Interviewer: The target is a DUF3284 domain-containing protein from Collinsella.

Target sequence: MQFTKTLKVTPEELFDALAGSIMQDIENATGKRPSRNKLNGYKYEKRAQSAKGKAKGTAIKVKIKHFDYPCLYEVRFQYAAGINTMRYEAAPAGDGACELTYTEDFQGVGGNTSGTRGKLGLFFYERKLKSHANQTIDQIVKYIEGERRVKANPAFADDTAENASDVFH

Starting binder: DELKEEIKSKIELMRKIQELMKNPDETSPAYKQAFLNFLMLQTELFMILLEAMAESGVEDEEDEAEFLGDFSPEDVEVLREFFGLN

This is the structural model for those sequences.
Amino acid sequence: MQFTKTLKVTPEELFDALAGSIMQDIENATGKRPSRNKLNGYKYEKRAQSAKGKAKGTAIKVKIKHFDYPCLYEVRFQYAAGINTMRYEAAPAGDGACELTYTEDFQGVGGNTSGTRGKLGLFFYERKLKSHANQTIDQIVKYIEGERRVKANPAFADDTAENASDVFH
Amino acid sequence: DELKEEIKSKIELMRKIQELMKNPDETSPAYKQAFLNFLMLQTELFMILLEAMAESGVEDEEDEAEFLGDFSPEDVEVLREFFGLN
Repeated sequence: MQFTKTLKVTPEELFDALAGSIMQDIENATGKRPSRNKLNGYKYEKRAQSAKGKAKGTAIKVKIKHFDYPCLYEVRFQYAAGINTMRYEAAPAGDGACELTYTEDFQGVGGNTSGTRGKLGLFFYERKLKSHANQTIDQIVKYIEGERRVKANPAFADDTAENASDVFH
Repeated sequence: DELKEEIKSKIELMRKIQELMKNPDETSPAYKQAFLNFLMLQTELFMILLEAMAESGVEDEEDEAEFLGDFSPEDVEVLREFFGLN
């Protein structure tokens, strides 16, 4: 599944959010937070979280196949039942915008090869992947718009001198 | 089903993070951290949801509706809001 979409955010803004998310995930899983320039080729494992606080279940193997800020992010998640690969390609589109090409591949779930019904199942899952990807991207854009509002209003953002209070954190 | 229990567990975590993101102070470090955690958590939940539906033989919207019948209305609302299950 692949689509191209113009987003009203810069490639840098998009990739700052993507990098922040994967760096937080690595820290949650390993206790270490790599710098952005070490993400390319980075591998880690995590376990699926549960509400009961048990670190239980099959390990999810993660490989950041490519991280080329701010134009290419490709990550592979290996689950017990299949492999999900997600790819973000961004190019500048002028006026604080980017052209995003998003690719997602979900291999091994359902082994779908037999009969007409199997092909209808493929269309169903492709629609779900595309819908979820678009909603995720919309949420990232909304988050970035919030950050833009903070930066555009320095009196609102600097009222308490945040950096002076966070020396120990 | 272990997958369904895991889905319910992650939905509960998503609700907690969603409450943090309802705070109108989108400038706060807590909001930023909540969003970054949310982004990865919802992707994991979606992949586990797809895996569970595939194992149950879900191939269309009618099968999906039957599959979702095992979840509370509150849990279905979270799945619908974030994953386009309409």

Designer: Every structure and outcome here is a computed prediction, and real binding may differ.

Interviewer: If we swap the binder's phenylalanine 46 to threonine, do we lose affinity?

Designer: Yes, predicted affinity falls. Phe46, in the binder's second helix, rests against the target's Lys128, Leu129 and His132. Threonine hydrogen-bonds to His132 but is probably too small to cover that patch. We keep the starting binder as the working design.

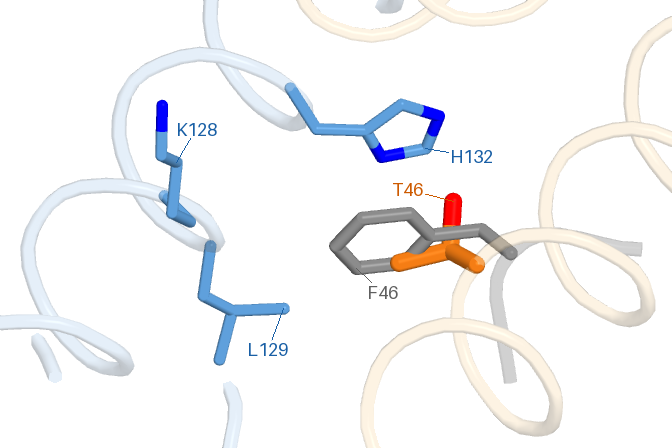
Phenylalanine 46 to threonine near the target's Lys128, Leu129 and His132, with the old side chain gray, the new one orange and target residues blue. Here and below, any dashes link polar atoms that lie close in one sampled model; only those that persist from model to model count as bonds in the text.

Interviewer: Any binding penalty from leucine 13 to arginine with glutamate 59 to proline?

Designer: Yes, a large predicted penalty. Position 13, in the first helix, only grazes the target either way. Glu59, in a loop, touches the target's Gly121 and forms a salt bridge with Arg117, whereas proline just brushes Leu120. Losing that charge pair may hurt, but the swaps aren't tested separately.

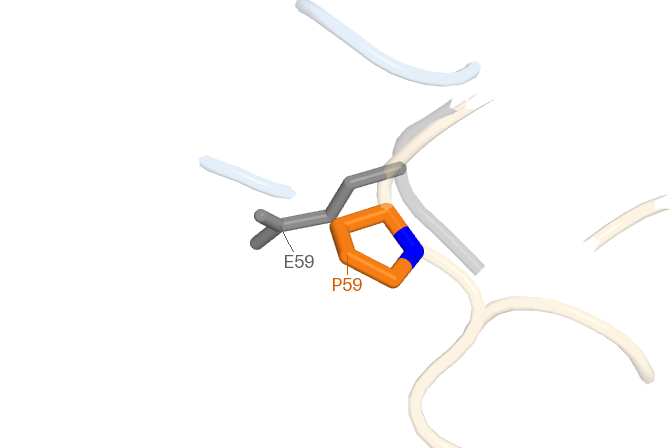
Glutamate 59 to proline, with the old binder laid onto the new pose and no target residue close enough to draw.

Interviewer: Does the phenylalanine 46 to histidine variant hold onto the target as well as before?

Designer: Yes, about as well in the prediction. Histidine keeps contact with the target's Leu129 and His132 and hydrogen-bonds to the latter. Its flat ring plausibly stands in for phenylalanine's. With no clear gain, Phe46 stays.

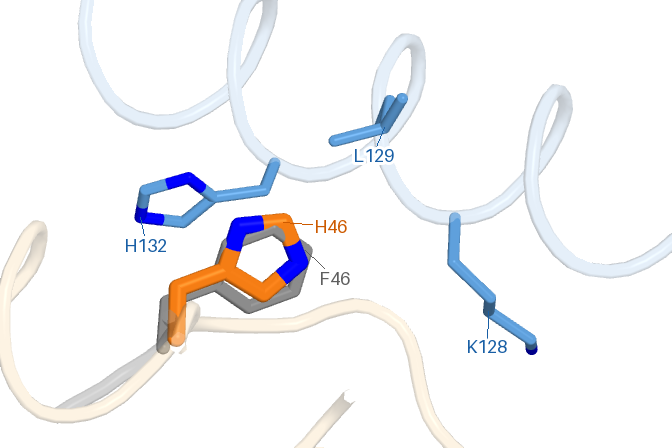
Phenylalanine 46 to histidine beside the target's Lys128, Leu129 and His132.

Interviewer: Does glutamate 12 to serine with aspartate 60 to glutamate undermine the working design?

Designer: No, predicted binding keeps pace. The first helix loses Glu12's contact with the target's Ala51, while loop position 60 skims the target's Phe124 with either acid. Both positions seem peripheral, and neither swap is kept.

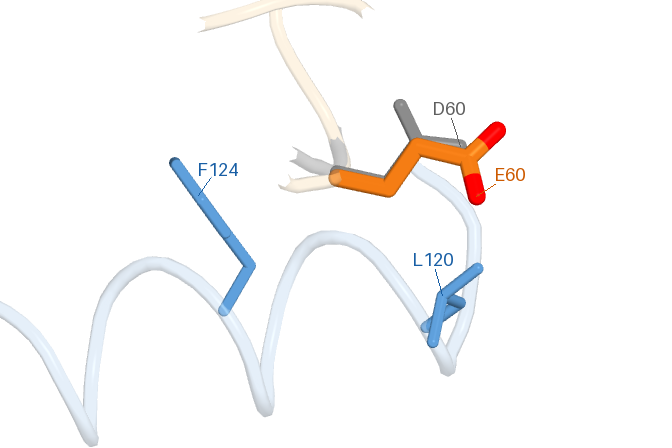
Aspartate 60 to glutamate near the target's Leu120 and Phe124.

Interviewer: Do we lose affinity with glutamate 59 to tryptophan and glycine 84 to asparagine?

Designer: Yes, predicted affinity falls sharply. Tryptophan leans on the target's Phe124 but gives up the Arg117 salt bridge. In the binder's tail loop, asparagine touches the target's Lys128, and Gly84's backbone hydrogen bond to Gln135 disappears. Either loss could contribute.

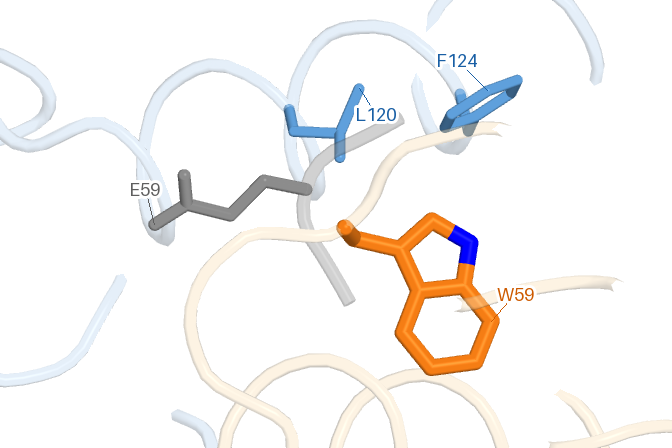
Glutamate 59 to tryptophan near the target's Leu120 and Phe124, with the old binder laid onto the new pose.

Interviewer: Any penalty from glycine 84 to proline alone?

Designer: None; it's a predicted bonus. The backbone hydrogen bond moves from the target's Gln135 to Lys128, and proline nestles against Ser131, His132 and Gln135. Its ring adds contact surface and probably steadies a flexible tail. Pro84 joins the working design.

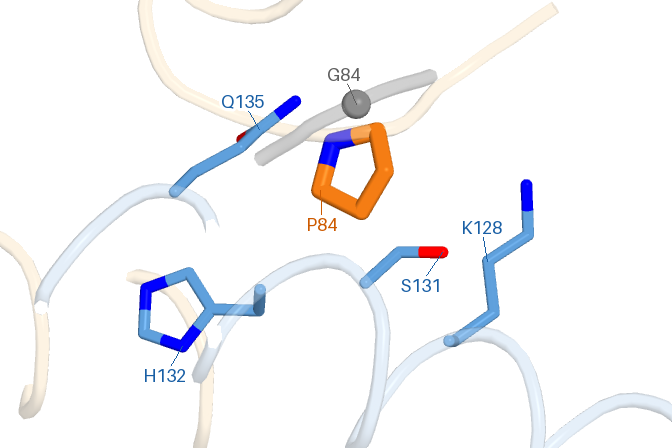
Glycine 84 to proline beside the target's Lys128, Ser131, His132 and Gln135.

Interviewer: With glutamate 59 to aspartate and leucine 85 to arginine, does the binder hold on as well?

Designer: No, it's predicted to hold on less well. The shorter acid still meets the target's Gly121 but no longer reaches Arg117. In the tail, Arg85 loses leucine's faint contact with the target's Lys128, and neighboring Pro84 loses its hold on Lys128 and His132. Either loop could be responsible.

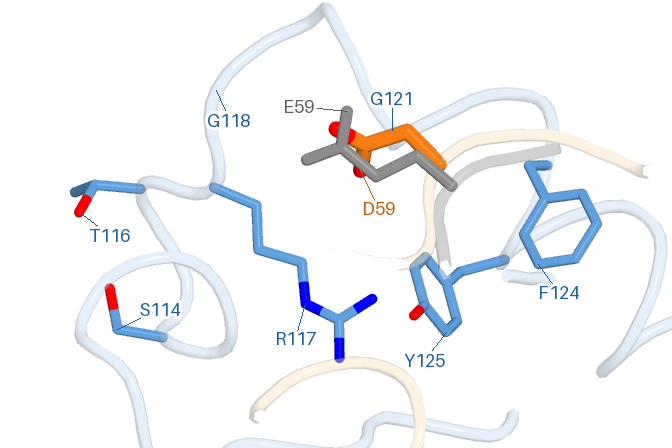
Glutamate 59 to aspartate near the target's Arg117, Gly121, Phe124 and Tyr125.

Interviewer: Does phenylalanine 46 to methionine undermine what the working design does well?

Designer: Yes, it undermines predicted binding. Methionine keeps the target's Lys128 and His132 but loses Leu129. A flexible chain seems to fill this space less well than a ring.

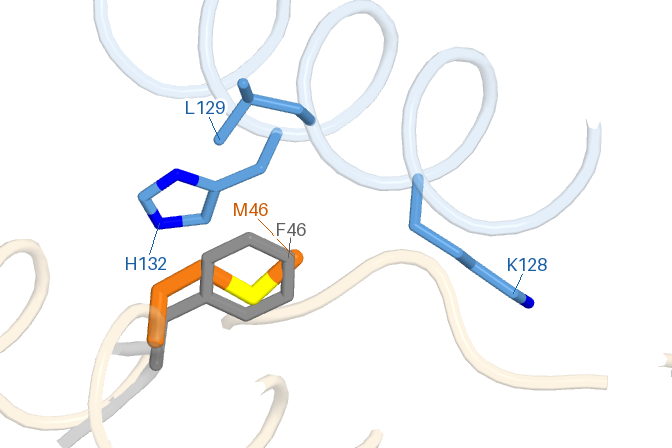
Phenylalanine 46 to methionine near the target's Lys128, Leu129 and His132.

Interviewer: If we swap phenylalanine 46 to leucine, do we lose affinity?

Designer: Yes, computed affinity drops. Of phenylalanine's partners on the target, leucine retains only His132. Hydrophobicity alone appears insufficient, since polar histidine keeps pace where leucine and methionine don't. That points to a flat aromatic shape.

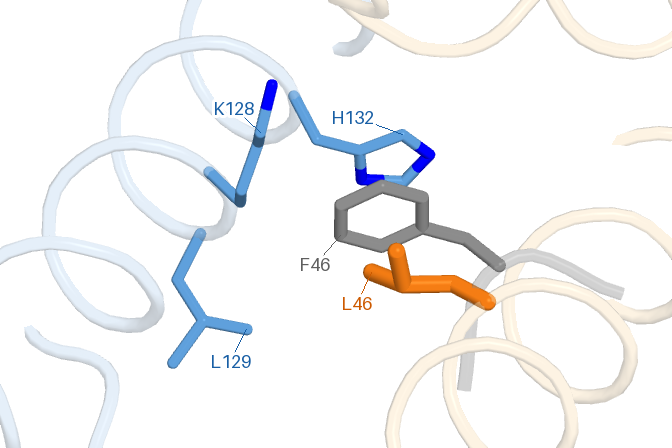
Phenylalanine 46 to leucine near the target's Lys128, Leu129 and His132.

Interviewer: Any penalty from phenylalanine 83 to isoleucine with proline 84 to valine?

Designer: Yes, a predicted penalty. In the tail, Phe83 lies against the target's His132, which isoleucine only grazes. Valine contacts and hydrogen-bonds to Gln135 but loses proline's contacts with Lys128, Ser131 and His132. Together they probably loosen the tail's fit.

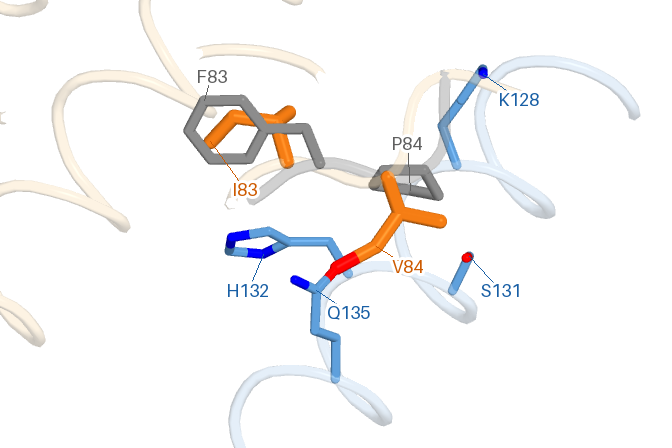
Phenylalanine 83 to isoleucine and proline 84 to valine near the target's Lys128, Ser131, His132 and Gln135.

Interviewer: Does the variant with methionine 40 to proline and threonine 43 to asparagine hold on as well?

Designer: Yes, and even better in the prediction. Both sit in the second helix. Proline keeps the target's Asp25 but loses Ile22 and Phe77, and asparagine touches Met86 as threonine does. Those contacts don't explain the gain. Proline can bend a helix, and a shift might account for new contacts elsewhere, such as the binder's Lys16 with the target's Val167. Both swaps go forward, with neither credited alone.

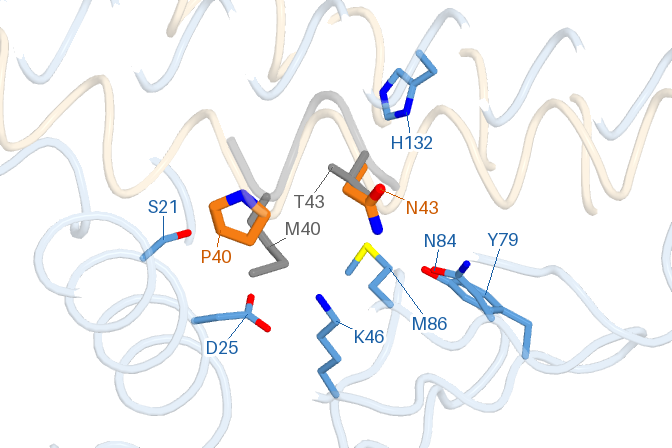
Methionine 40 to proline and threonine 43 to asparagine near the target's Ser21, Asp25, Tyr79 and Met86.

Interviewer: Does leucine 13 to glutamate with glutamate 44 to aspartate undermine the working design?

Designer: No, it's predicted to keep pace. Leu13 now rests on the target's Phe168, and glutamate gives that up. In the second helix, Asp44 keeps glutamate's contact with the target's Ile60 and salt bridge to Lys46, and adds a hydrogen bond to Tyr79. Gain and loss may cancel, and the pair isn't kept.

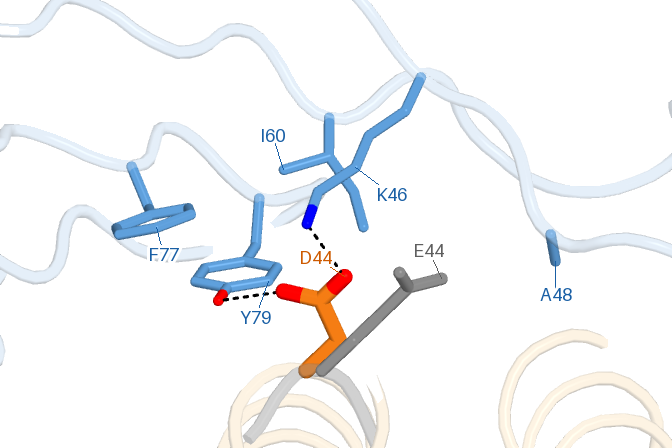
Glutamate 44 to aspartate near the target's Lys46, Ile60 and Tyr79.

Interviewer: Do we lose affinity with leucine 39 to histidine and proline 84 to tyrosine?

Designer: Yes, predicted affinity falls steeply. Leu39, in the second helix, fits against the target's Ser21 and Ile140, while histidine meets Thr136 instead. Tyrosine keeps only Ser131 of proline's partners. The binder's Gln42 also loses its hydrogen bonds to the target's His132 and Thr136. Both a hydrophobic contact and the tail's seating seem to suffer.

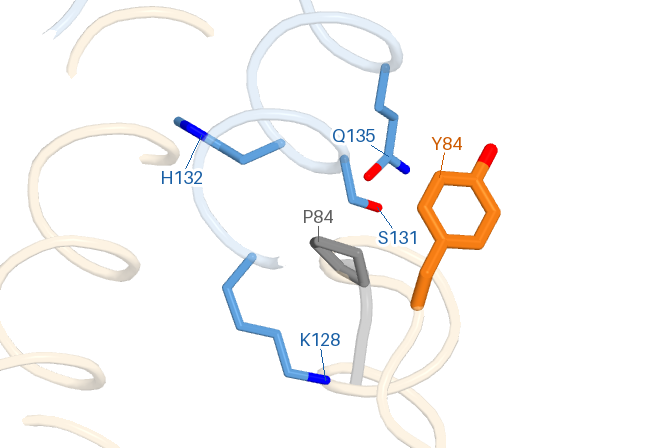
Proline 84 to tyrosine near the target's Lys128, Ser131, His132 and Gln135.

Interviewer: Any penalty from leucine 36 to asparagine?

Designer: None predicted, and no bonus either. This second-helix position still touches the target's Gly20 and Ser21, and asparagine adds Gln24. That small, fairly polar surface apparently accepts either side chain. Leu36 stays.

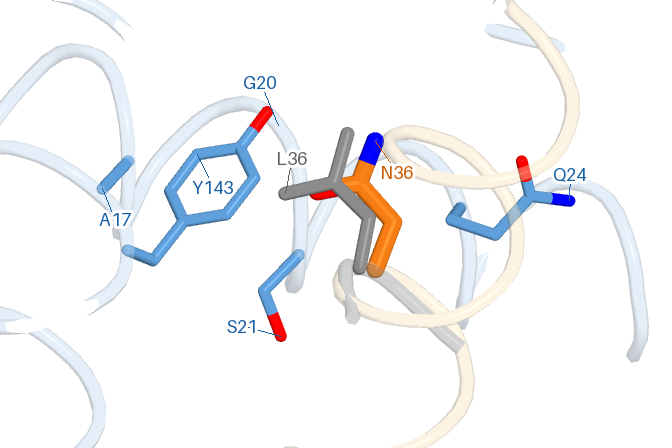
Leucine 36 to asparagine near the target's Gly20, Ser21 and Gln24.

Interviewer: Does the glutamate 64 to aspartate variant hold on as well as before?

Designer: No, the modelled hold is weaker. In the third helix, either acid forms a salt bridge with the target's Lys128, but only glutamate also lies against Phe124. Its extra carbon seems to matter alongside its charge.

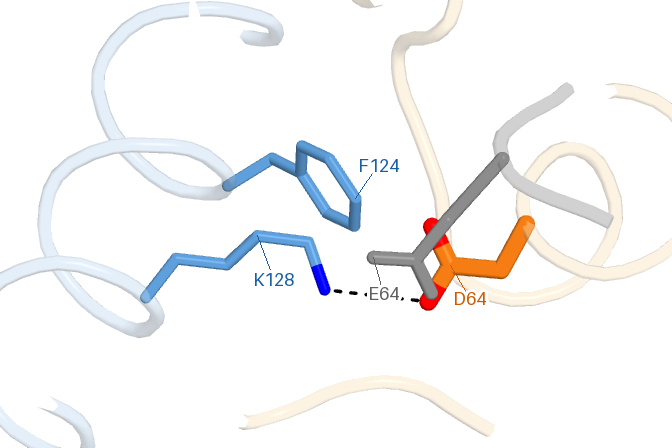
Glutamate 64 to aspartate beside the target's Phe124 and Lys128.

Interviewer: Does glutamate 44 to aspartate with phenylalanine 82 to asparagine undermine the working design?

Designer: No, it builds on it in the prediction. Asp44 again keeps the target's Lys46 and Ile60 and hydrogen-bonds to Tyr79, and the binder's Glu51 gains a hydrogen bond to the backbone of the target's Gly82. Position 82 of the binder, in its fourth helix, only skims the target's Gln135 either way. The contacts point toward Asp44, but it's never tested alone. Both swaps are kept.

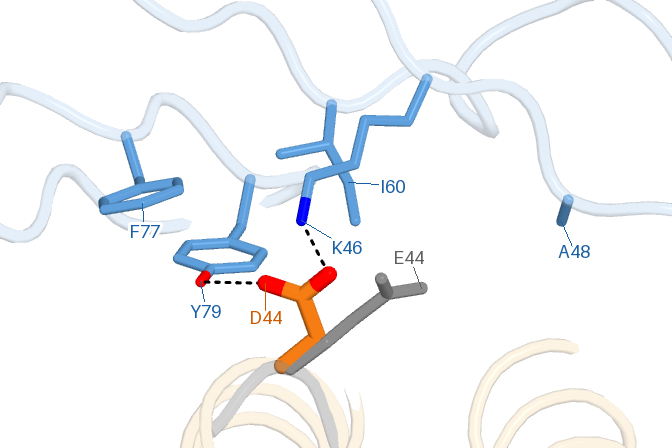
Glutamate 44 to aspartate beside the target's Lys46, Ile60 and Tyr79.

Interviewer: Which design comes out best?

Designer: That last one, carrying Pro40, Asn43, Asp44, Asn82 and Pro84. It's predicted to bind far better than the start, and its modelled interface is confident.

Final binder: DELKEEIKSKIELMRKIQELMKNPDETSPAYKQAFLNFLPLQNDLFMILLEAMAESGVEDEEDEAEFLGDFSPEDVEVLRENFPLN

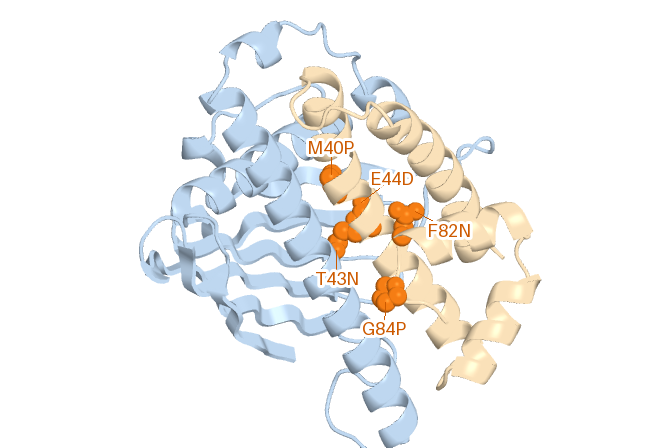
The whole final complex, with the target pale blue, the binder pale orange and side chains that differ from the start as orange spheres.

Interviewer: What does this target want from a binder?

Designer: The predictions favor a long second helix carrying the interface. The binder's Phe35, Leu39, Met47 and Leu50 supply hydrophobic contact with target residues such as Ile140, Tyr143, Phe106 and Tyr125, while Gln42 hydrogen-bonds to His132 and Thr136.

The single swaps give the clearest guidance: a flat ring at binder position 46, proline at 84, and glutamate's length at 64. Position 36 accepts leucine or asparagine. The paired swaps suggest, less firmly, Pro40 with Asn43, and Asp44 with Asn82, the acid facing the target's Lys46 and Tyr79.

The predictions argue against threonine, leucine or methionine at 46 and a shorter acid at 64. Replacing Leu39, Glu59, Phe83 or Pro84 also looks risky, though each of those losses comes with a second swap.